Mutating a minibinder against a RidA family protein

The binder covers a patch of its target, a RidA family protein from Hyphomicrobiales, made up of an exposed strand near the N terminus, the face of a neighbouring helix and the loops beside them. All structures and binding changes here come from computation on predicted interfaces, and none is measured.

Target sequence: MFTKIIAADGAPNTGSYSPALKVGDFVFVSGQGPIDPQGNIVAGSIESEVALTLDNVKALLAAAGARMDQVVKCTCYLADIADFDAFDRVYRTYFGEVKPTRTTVAAGLSGIKIEIDAMAYVGR

Starting binder, 65 residues: MTKLFRDEDGELVVQDMKGRLWRVLDFFEVNGRDYAAAEPYDADDDDDANLIAPVYLPPDMEIIQ

Predicted complex (target, then binder):
Amino acid sequence: MFTKIIAADGAPNTGSYSPALKVGDFVFVSGQGPIDPQGNIVAGSIESEVALTLDNVKALLAAAGARMDQVVKCTCYLADIADFDAFDRVYRTYFGEVKPTRTTVAAGLSGIKIEIDAMAYVGR
Amino acid sequence: MTKLFRDEDGELVVQDMKGRLWRVLDFFEVNGRDYAAAEPYDADDDDDANLIAPVYLPPDMEIIQ
């Protein structure tokens, strides 16, 4: 029933959570951060961190056979809520005319400005 | 170093930067970065069943005939 999507070159495979799961017609993507393919945090502007974070979400979705236009929900965690407008300017470039539903909140994040999880529906 | 090659049975295989072997299922690109959608090459137990990863393919990877 489940297809597990794992990180190949990133964090160790600890077994505490899955980077993504495909369950029936849904793909759930765990919170991603601005991590390069070697698993290193790439700290930068809120704009650069959002872009890399959403690229990582997109890569996990693509491995599961899903596209960004199939995302129906994102939850976005900002280290500083004052970054909302800059975050949103980049975020909107990743989605088409129909945007996913979204919650955006401030959260205690360590070493990163943004974390984003996502859920996609790949049915008809 | 990341390597892309065919095994003795003709299956397309990538070896990642940590030496792990992956059987390639498909290729895709995200914002200029190339990936393989791949499963573990030695997926012999139930924990490895239905596992897929986006394996990063760096521009300088070695391609072996």

In the starting model, the binder's fifth strand runs along target residues K4 to A8, while binder F28, V30 and Y35 lie against the target helix around A59. Each trial mutates the reference, meaning the best design so far, and is judged against it.

Trial 1. D16->N changes a binder loop residue that rests against target D9, one negative charge beside another. Under this mutation, the predicted affinity moves upward, and the variant becomes the reference. N16 hydrogen bonds to target D9 and the backbone of A8. Elsewhere, binder K18 meets target G10 and binder D47 gains a backbone hydrogen bond to target K4, while binder N50 leaves target T3. The likely benefit is that a neutral amide replaces repulsion with hydrogen bonding.

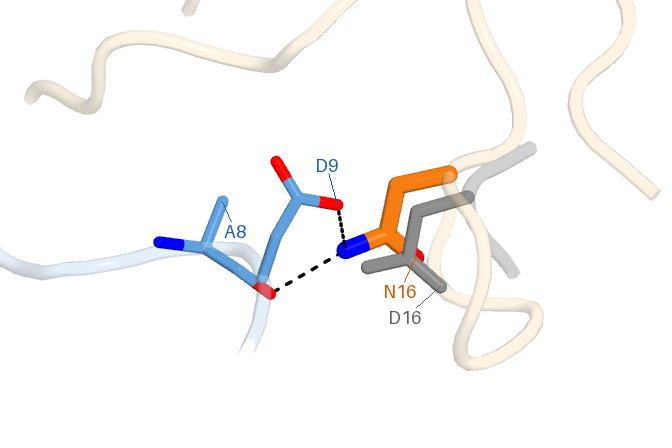
Binder D16->N beside target A8 and D9, with the old side chain gray, the new one orange and target residues blue. Each close-up shows one of several predicted models, with close polar atoms joined by dashes; some don't hold up in repeat predictions, and the text doesn't count them.

Trial 2. N16->P + D45->T + P54->A alters that asparagine, a loop residue with no lasting target contact, and a fifth-strand proline lying against target A59, L60 and A63. Should the binder carry all three, its affinity is expected to rise, so they go forward in the new reference. P16 only grazes target A8, T45 stays free, and binder M17 loses target D9, P37 and Q38. However, A54 forms backbone hydrogen bonds with target I6 and A8, and binder L51 and I52 gain packing against target K4 and I5, respectively. Better strand pairing is a plausible cause, though this trial alone cannot divide the credit.

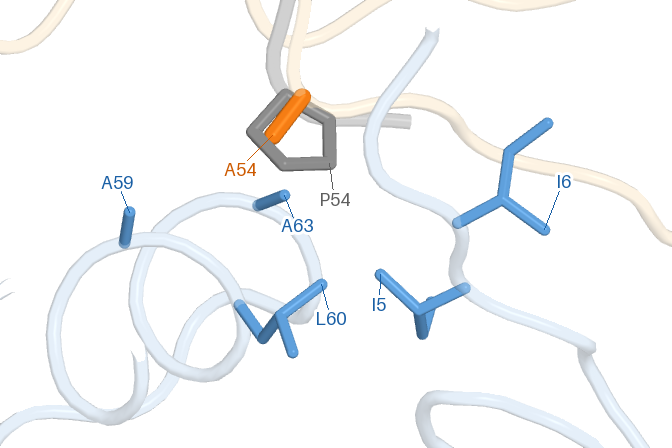
Binder P54->A with target I5, I6, A59, L60 and A63.

Trial 3. D47->E lengthens an acidic loop residue that has no persistent target contact in the reference. Seemingly, the variant's predicted affinity is about the same as that of the reference, which is kept. E47 does reach target K4 and forms a salt bridge. An exposed ion pair on a loop may earn little more than it costs in lost hydration and mobility.

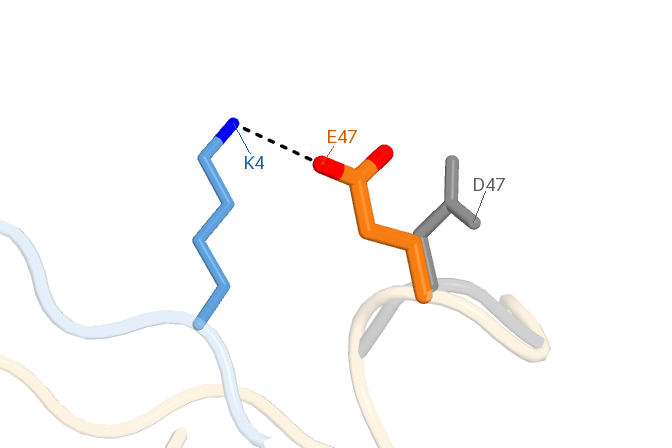
Binder D47->E with target K4.

Trial 4. D44->E makes the same substitution nearby, at another loop position without a regular partner on the target. If it is introduced, the computed verdict for binding is essentially no change, and the reference stands. E44 finds no partner either, so the extra methylene presumably just sits in solvent.

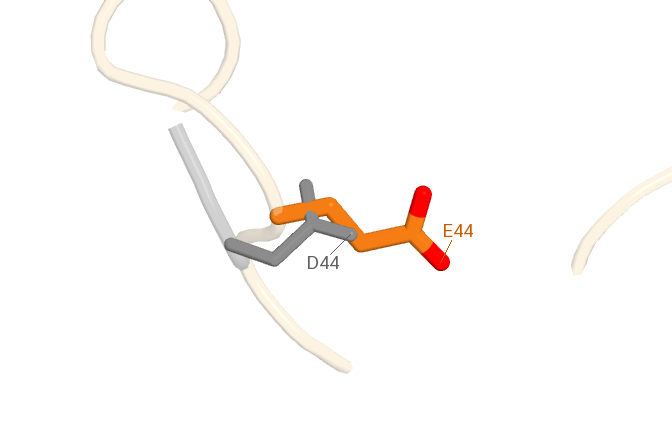
Binder D44->E, with no target residue close enough to draw.

Trial 5. L51->D puts a carboxylate on the fifth strand, where the leucine lies across target K4 and I6. Under this mutation, the modelled affinity moves downward, and leucine stays. D51 still touches K4 but loses I6, and the backbone hydrogen bond between binder N50 and target K4 disappears. An acid beside a lysine might look attractive, yet no salt bridge appears. The leucine's nonpolar packing probably helps hold this end of the paired strands together.

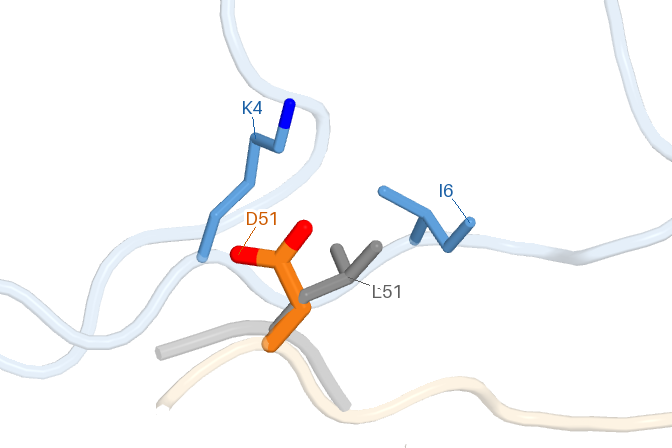
Binder L51->D with target K4 and I6.

Trial 6. Q15->K + D42->E + I63->V changes one residue in the binder's second strand and two in loops, none in sustained contact with the target. Should the binder carry this set, its predicted affinity will hold roughly steady, so the set is not adopted. The new side chains also stay off the target, which likely explains why even an added positive charge matters so little.

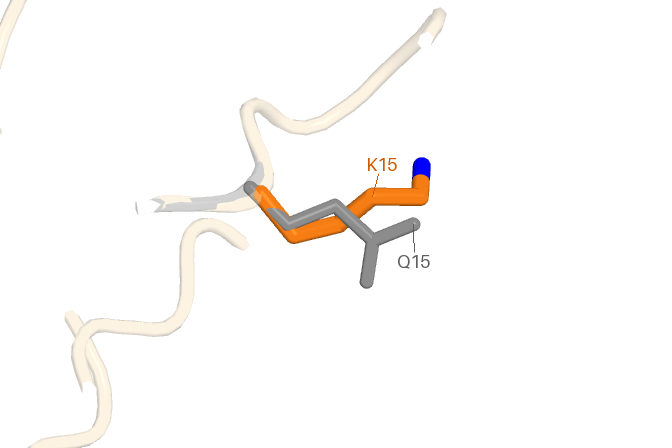
Binder Q15->K, with no target residue near enough to show.

Trial 7. A54->P restores the original proline where the alanine's backbone pairs with target I6 and A8. The variant's modelled affinity appears far lower than that of the reference, and alanine is retained. P54 regains its packing against target A59, L60 and A63, but the backbone bonds go, as does the contact of binder I52 with target I5. Proline has no amide hydrogen to donate and restricts the backbone, so it probably cuts the strand pairing short. This single reversal also supports position 54 as a source of the gain in trial 2.

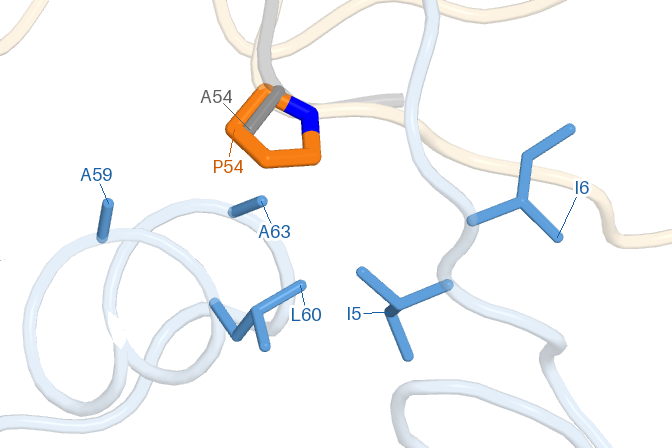
Binder A54->P with target I5, I6, A59, L60 and A63.

Trial 8. D9->N neutralizes the binder's own D9, a loop residue that makes no stable contact with the target. If it is introduced, the prediction for binding is no real change, and the reference remains. N9 is likewise unengaged. This is the chemistry of trial 1, but here there is apparently no repulsion across the interface to relieve.

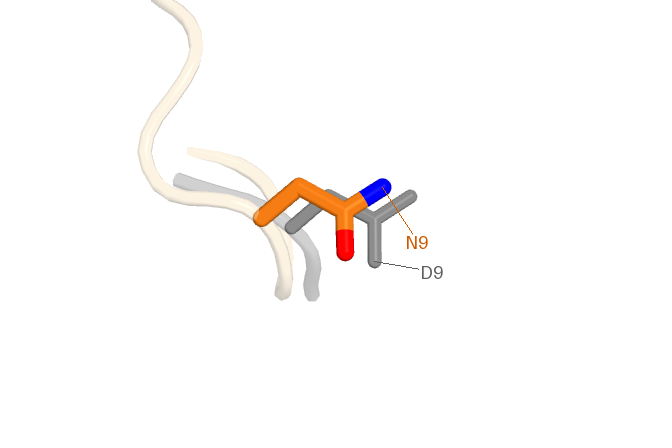
Binder D9->N, with no target residue within drawing distance.

Trial 9. V30->A + L51->S + Y56->V shrinks three interface side chains. Binder V30, on the third strand, sits against target D55, K58 and A59, while L51 covers target K4 and I6, and Y56 rests on target P37. Under these mutations, the predicted affinity moves sharply downward, and they are dropped. The binder can no longer be placed reliably, so there are no new contacts to read. Losing nonpolar surface at three sites together is a reasonable explanation, but none can be singled out.

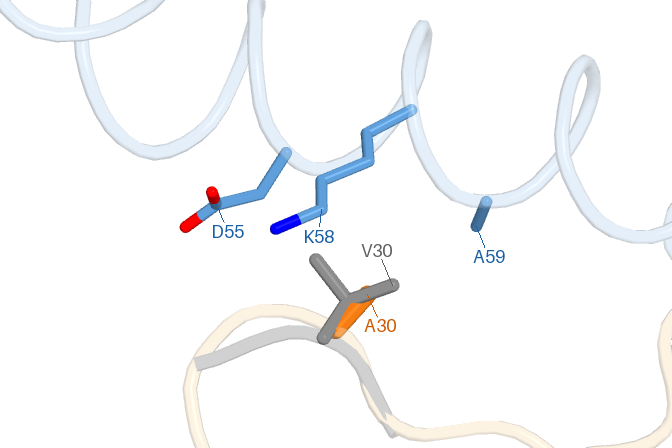
Binder V30->A with target D55, K58 and A59.

Trial 10. V30->A + R33->I + A53->M again trims the valine facing the target helix, and also replaces a fourth-strand arginine touching target P37 and a fifth-strand alanine touching target I6. Should the binder carry these, its affinity is expected to fall steeply, so the reference is unchanged. Again the model gives no trustworthy arrangement of the complex. V30->A is shared with the previous trial, which makes it a suspect, although removing the arginine or crowding a methionine against the target strand could also be responsible.

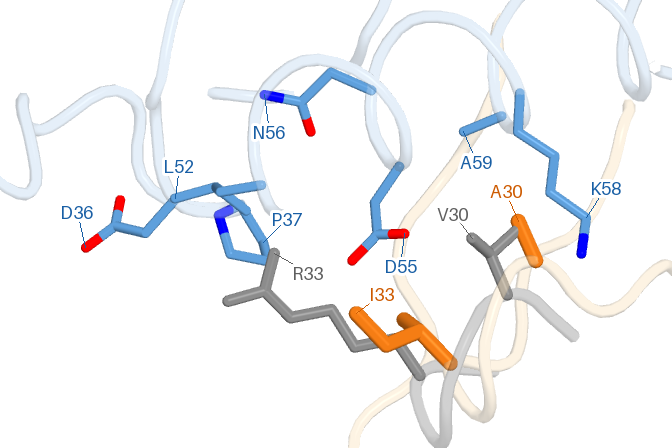
Binder V30->A and R33->I with target residues including P37, D55, K58 and A59.

Trial 11. F28->D replaces a third-strand aromatic ring that covers target A59, A62 and A63. Seemingly, the variant's computed affinity is lower than that of the reference, and phenylalanine is kept. D28 reaches only A62. These alanines form a flat, nonpolar stretch of helix, which a broad ring can bury and which probably offers a carboxylate nothing in exchange for its water.

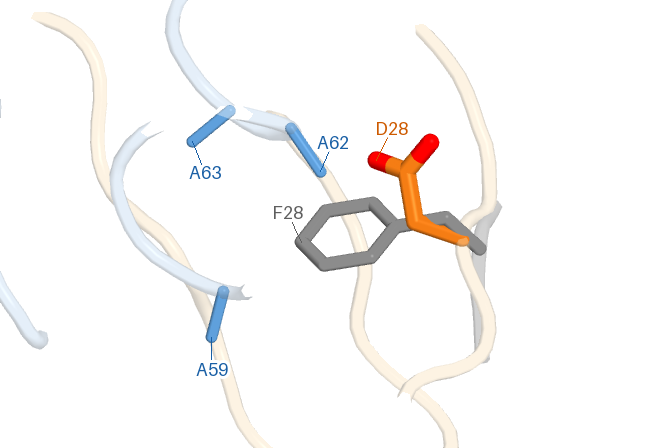
Binder F28->D with target A59, A62 and A63.

Trial 12. V30->I + L51->F + Y56->T enlarges the valine on the target helix and the leucine on target K4 and I6, and shortens the tyrosine on target P37. If these are introduced, the predicted verdict for binding is severe impairment, and none is carried forward. I30 keeps the valine's partners, T56 still meets P37, and F51 holds K4 but loses I6. That small difference in contacts hardly explains so large a drop. Poorer fit is possible at any of the three sites.

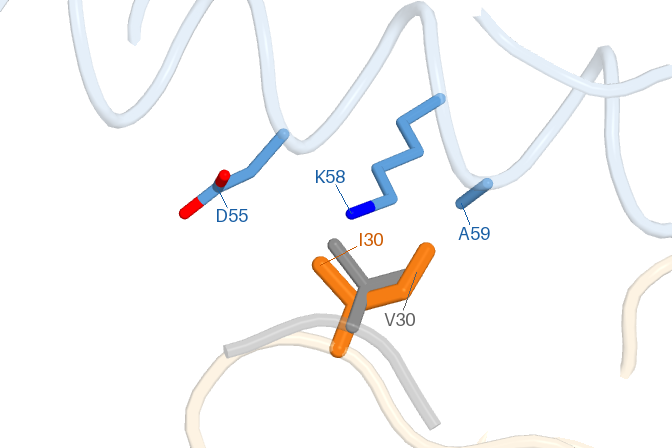
Binder V30->I with target D55, K58 and A59.

Trial 13. V30->T swaps a methyl for a hydroxyl in the side chain that sits against target D55, K58 and A59. Under this mutation, the computed affinity moves a long way downward, and valine stays. T30 keeps K58 and A59 but loses D55. Since the two residues are nearly the same shape, the likely cost is a polar group where nonpolar packing is needed. Position 30 is thus sensitive by itself, though this does not establish what alanine or isoleucine contributes in the earlier combinations.

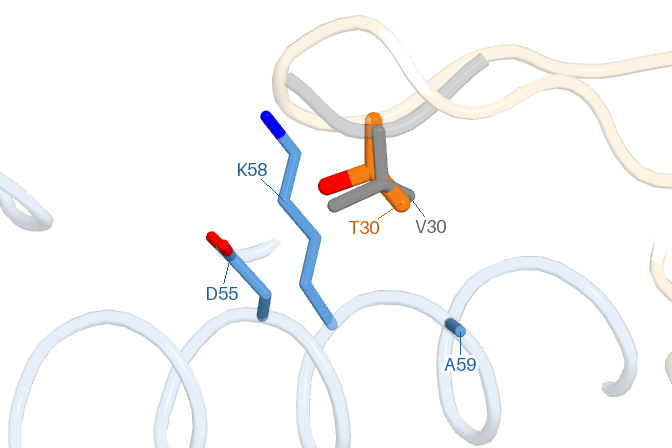
Binder V30->T with target D55, K58 and A59.

Trial 14. A54->L adds bulk at the residue whose backbone bonds to target I6 and A8. Should the binder carry it, its modelled affinity will hold about steady, and the reference keeps alanine. L54 preserves the backbone bonds and also reaches target A59, L60 and A63. Meanwhile binder I52 trades target A63 for T3, and binder A53 loses target I6, which may offset the added packing. Taken with the proline result, this suggests that backbone pairing matters more here than side-chain size.

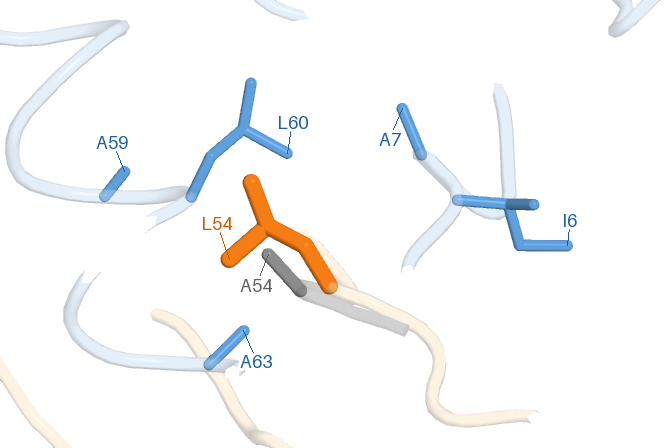
Binder A54->L with target I6, A7, A59, L60 and A63.

Trial 15. N31->Y + A37->V + L51->V changes a loop asparagine hydrogen bonded to target D55 and Y94, a fourth-strand alanine just brushing target A63, and the leucine over target K4 and I6. The variant's predicted affinity appears much lower than that of the reference, and it is set aside. Y31 loses the hydrogen bonds and only skims D55, V37 presses against A63, and V51 keeps I6 alone. Binder I52 shifts from target A63 to T3. Lost polar bonds, crowding at the helix and thinner strand coverage could each contribute.

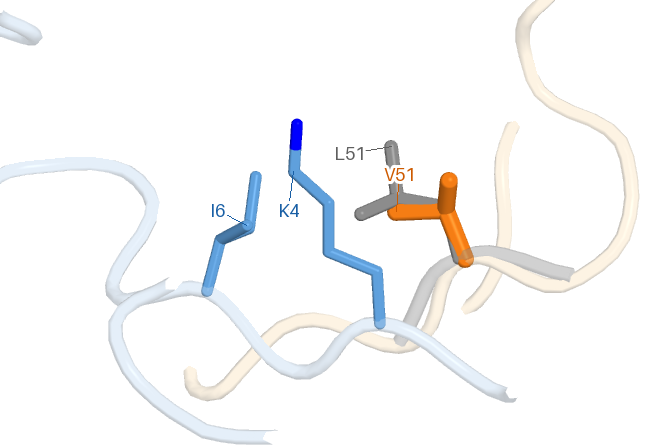
Binder L51->V with target K4 and I6.

Trial 16. K18->N + R33->Y + Y35->K alters a loop lysine with no settled contact in the reference, along with two fourth-strand residues, R33 on target P37 and Y35 on target A59. If these are introduced, the modelled verdict for binding is a large impairment, so the reference holds. N18 remains free, Y33 loses P37, K35 still meets A59, and binder I52 picks up target T3. The lost proline contact and a charge beside the nonpolar helix face are both plausible causes, and the trial cannot separate them.

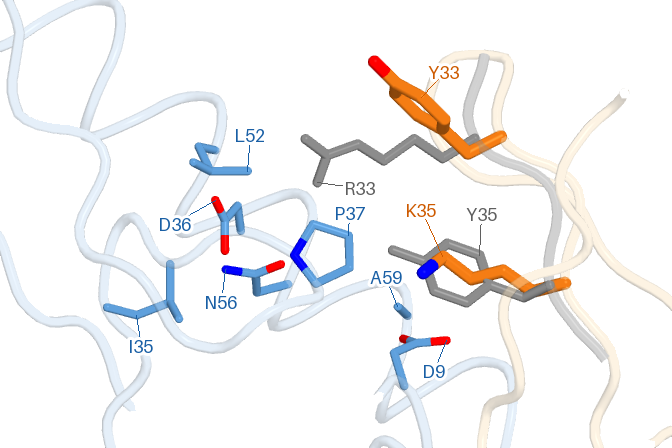
Binder R33->Y and Y35->K with target residues including I35, D36, P37 and A59.

Trial 17. N31->S shortens the loop residue that lies against target D55 and hydrogen bonds to both it and target Y94. Under this mutation, the predicted affinity scarcely moves, and asparagine is retained. S31 keeps a hydrogen bond to D55 and gives up Y94. The bond to Y94 therefore looks dispensable when a small polar residue still engages D55.

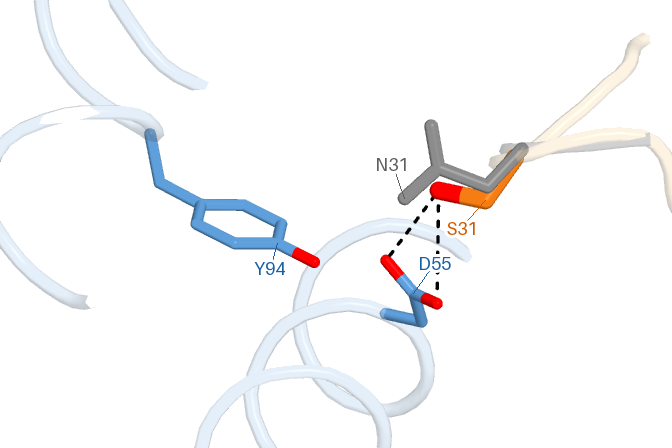
Binder N31->S with target D55 and Y94.

The best design overall is the one from trial 2, which differs from the start by D16->P + D45->T + P54->A. It is predicted to bind far better than the starting binder, and its interface is modelled with confidence.

Final sequence: MTKLFRDEDGELVVQPMKGRLWRVLDFFEVNGRDYAAAEPYDADTDDDANLIAAVYLPPDMEIIQ

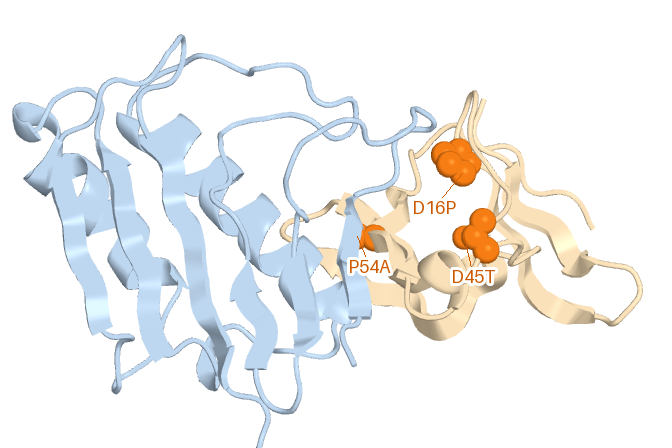
The whole final complex, with the target pale blue, the binder pale orange and the side chains that differ from the start as orange spheres.

The predictions favor, first, a binder strand that pairs with the target's exposed edge, using the backbones of N50, I52 and position 54 against target K4, I6 and A8. Position 54 accepts alanine or leucine, and proline should be avoided there. Leucine suits position 51, where it spans target K4 and I6, as none of the replacements tried does. Binder W22 also covers target I6 and A8, although its contribution is untested.

Against the target helix, the predictions favor nonpolar side chains, with phenylalanine at binder position 28 and valine at 30. Aspartate at the former is costly, and threonine at the latter very costly. Position 31 does well with a small hydrogen-bonding partner for target D55, either asparagine or serine. Binder Y35 on target A59, and binder R33 and Y56 on target P37, are prudent to keep, though they are tested only in combinations. An acid at binder position 16, next to target D9, is best avoided, while mutations away from the interface and an exposed salt bridge to target K4 bring no predicted gain.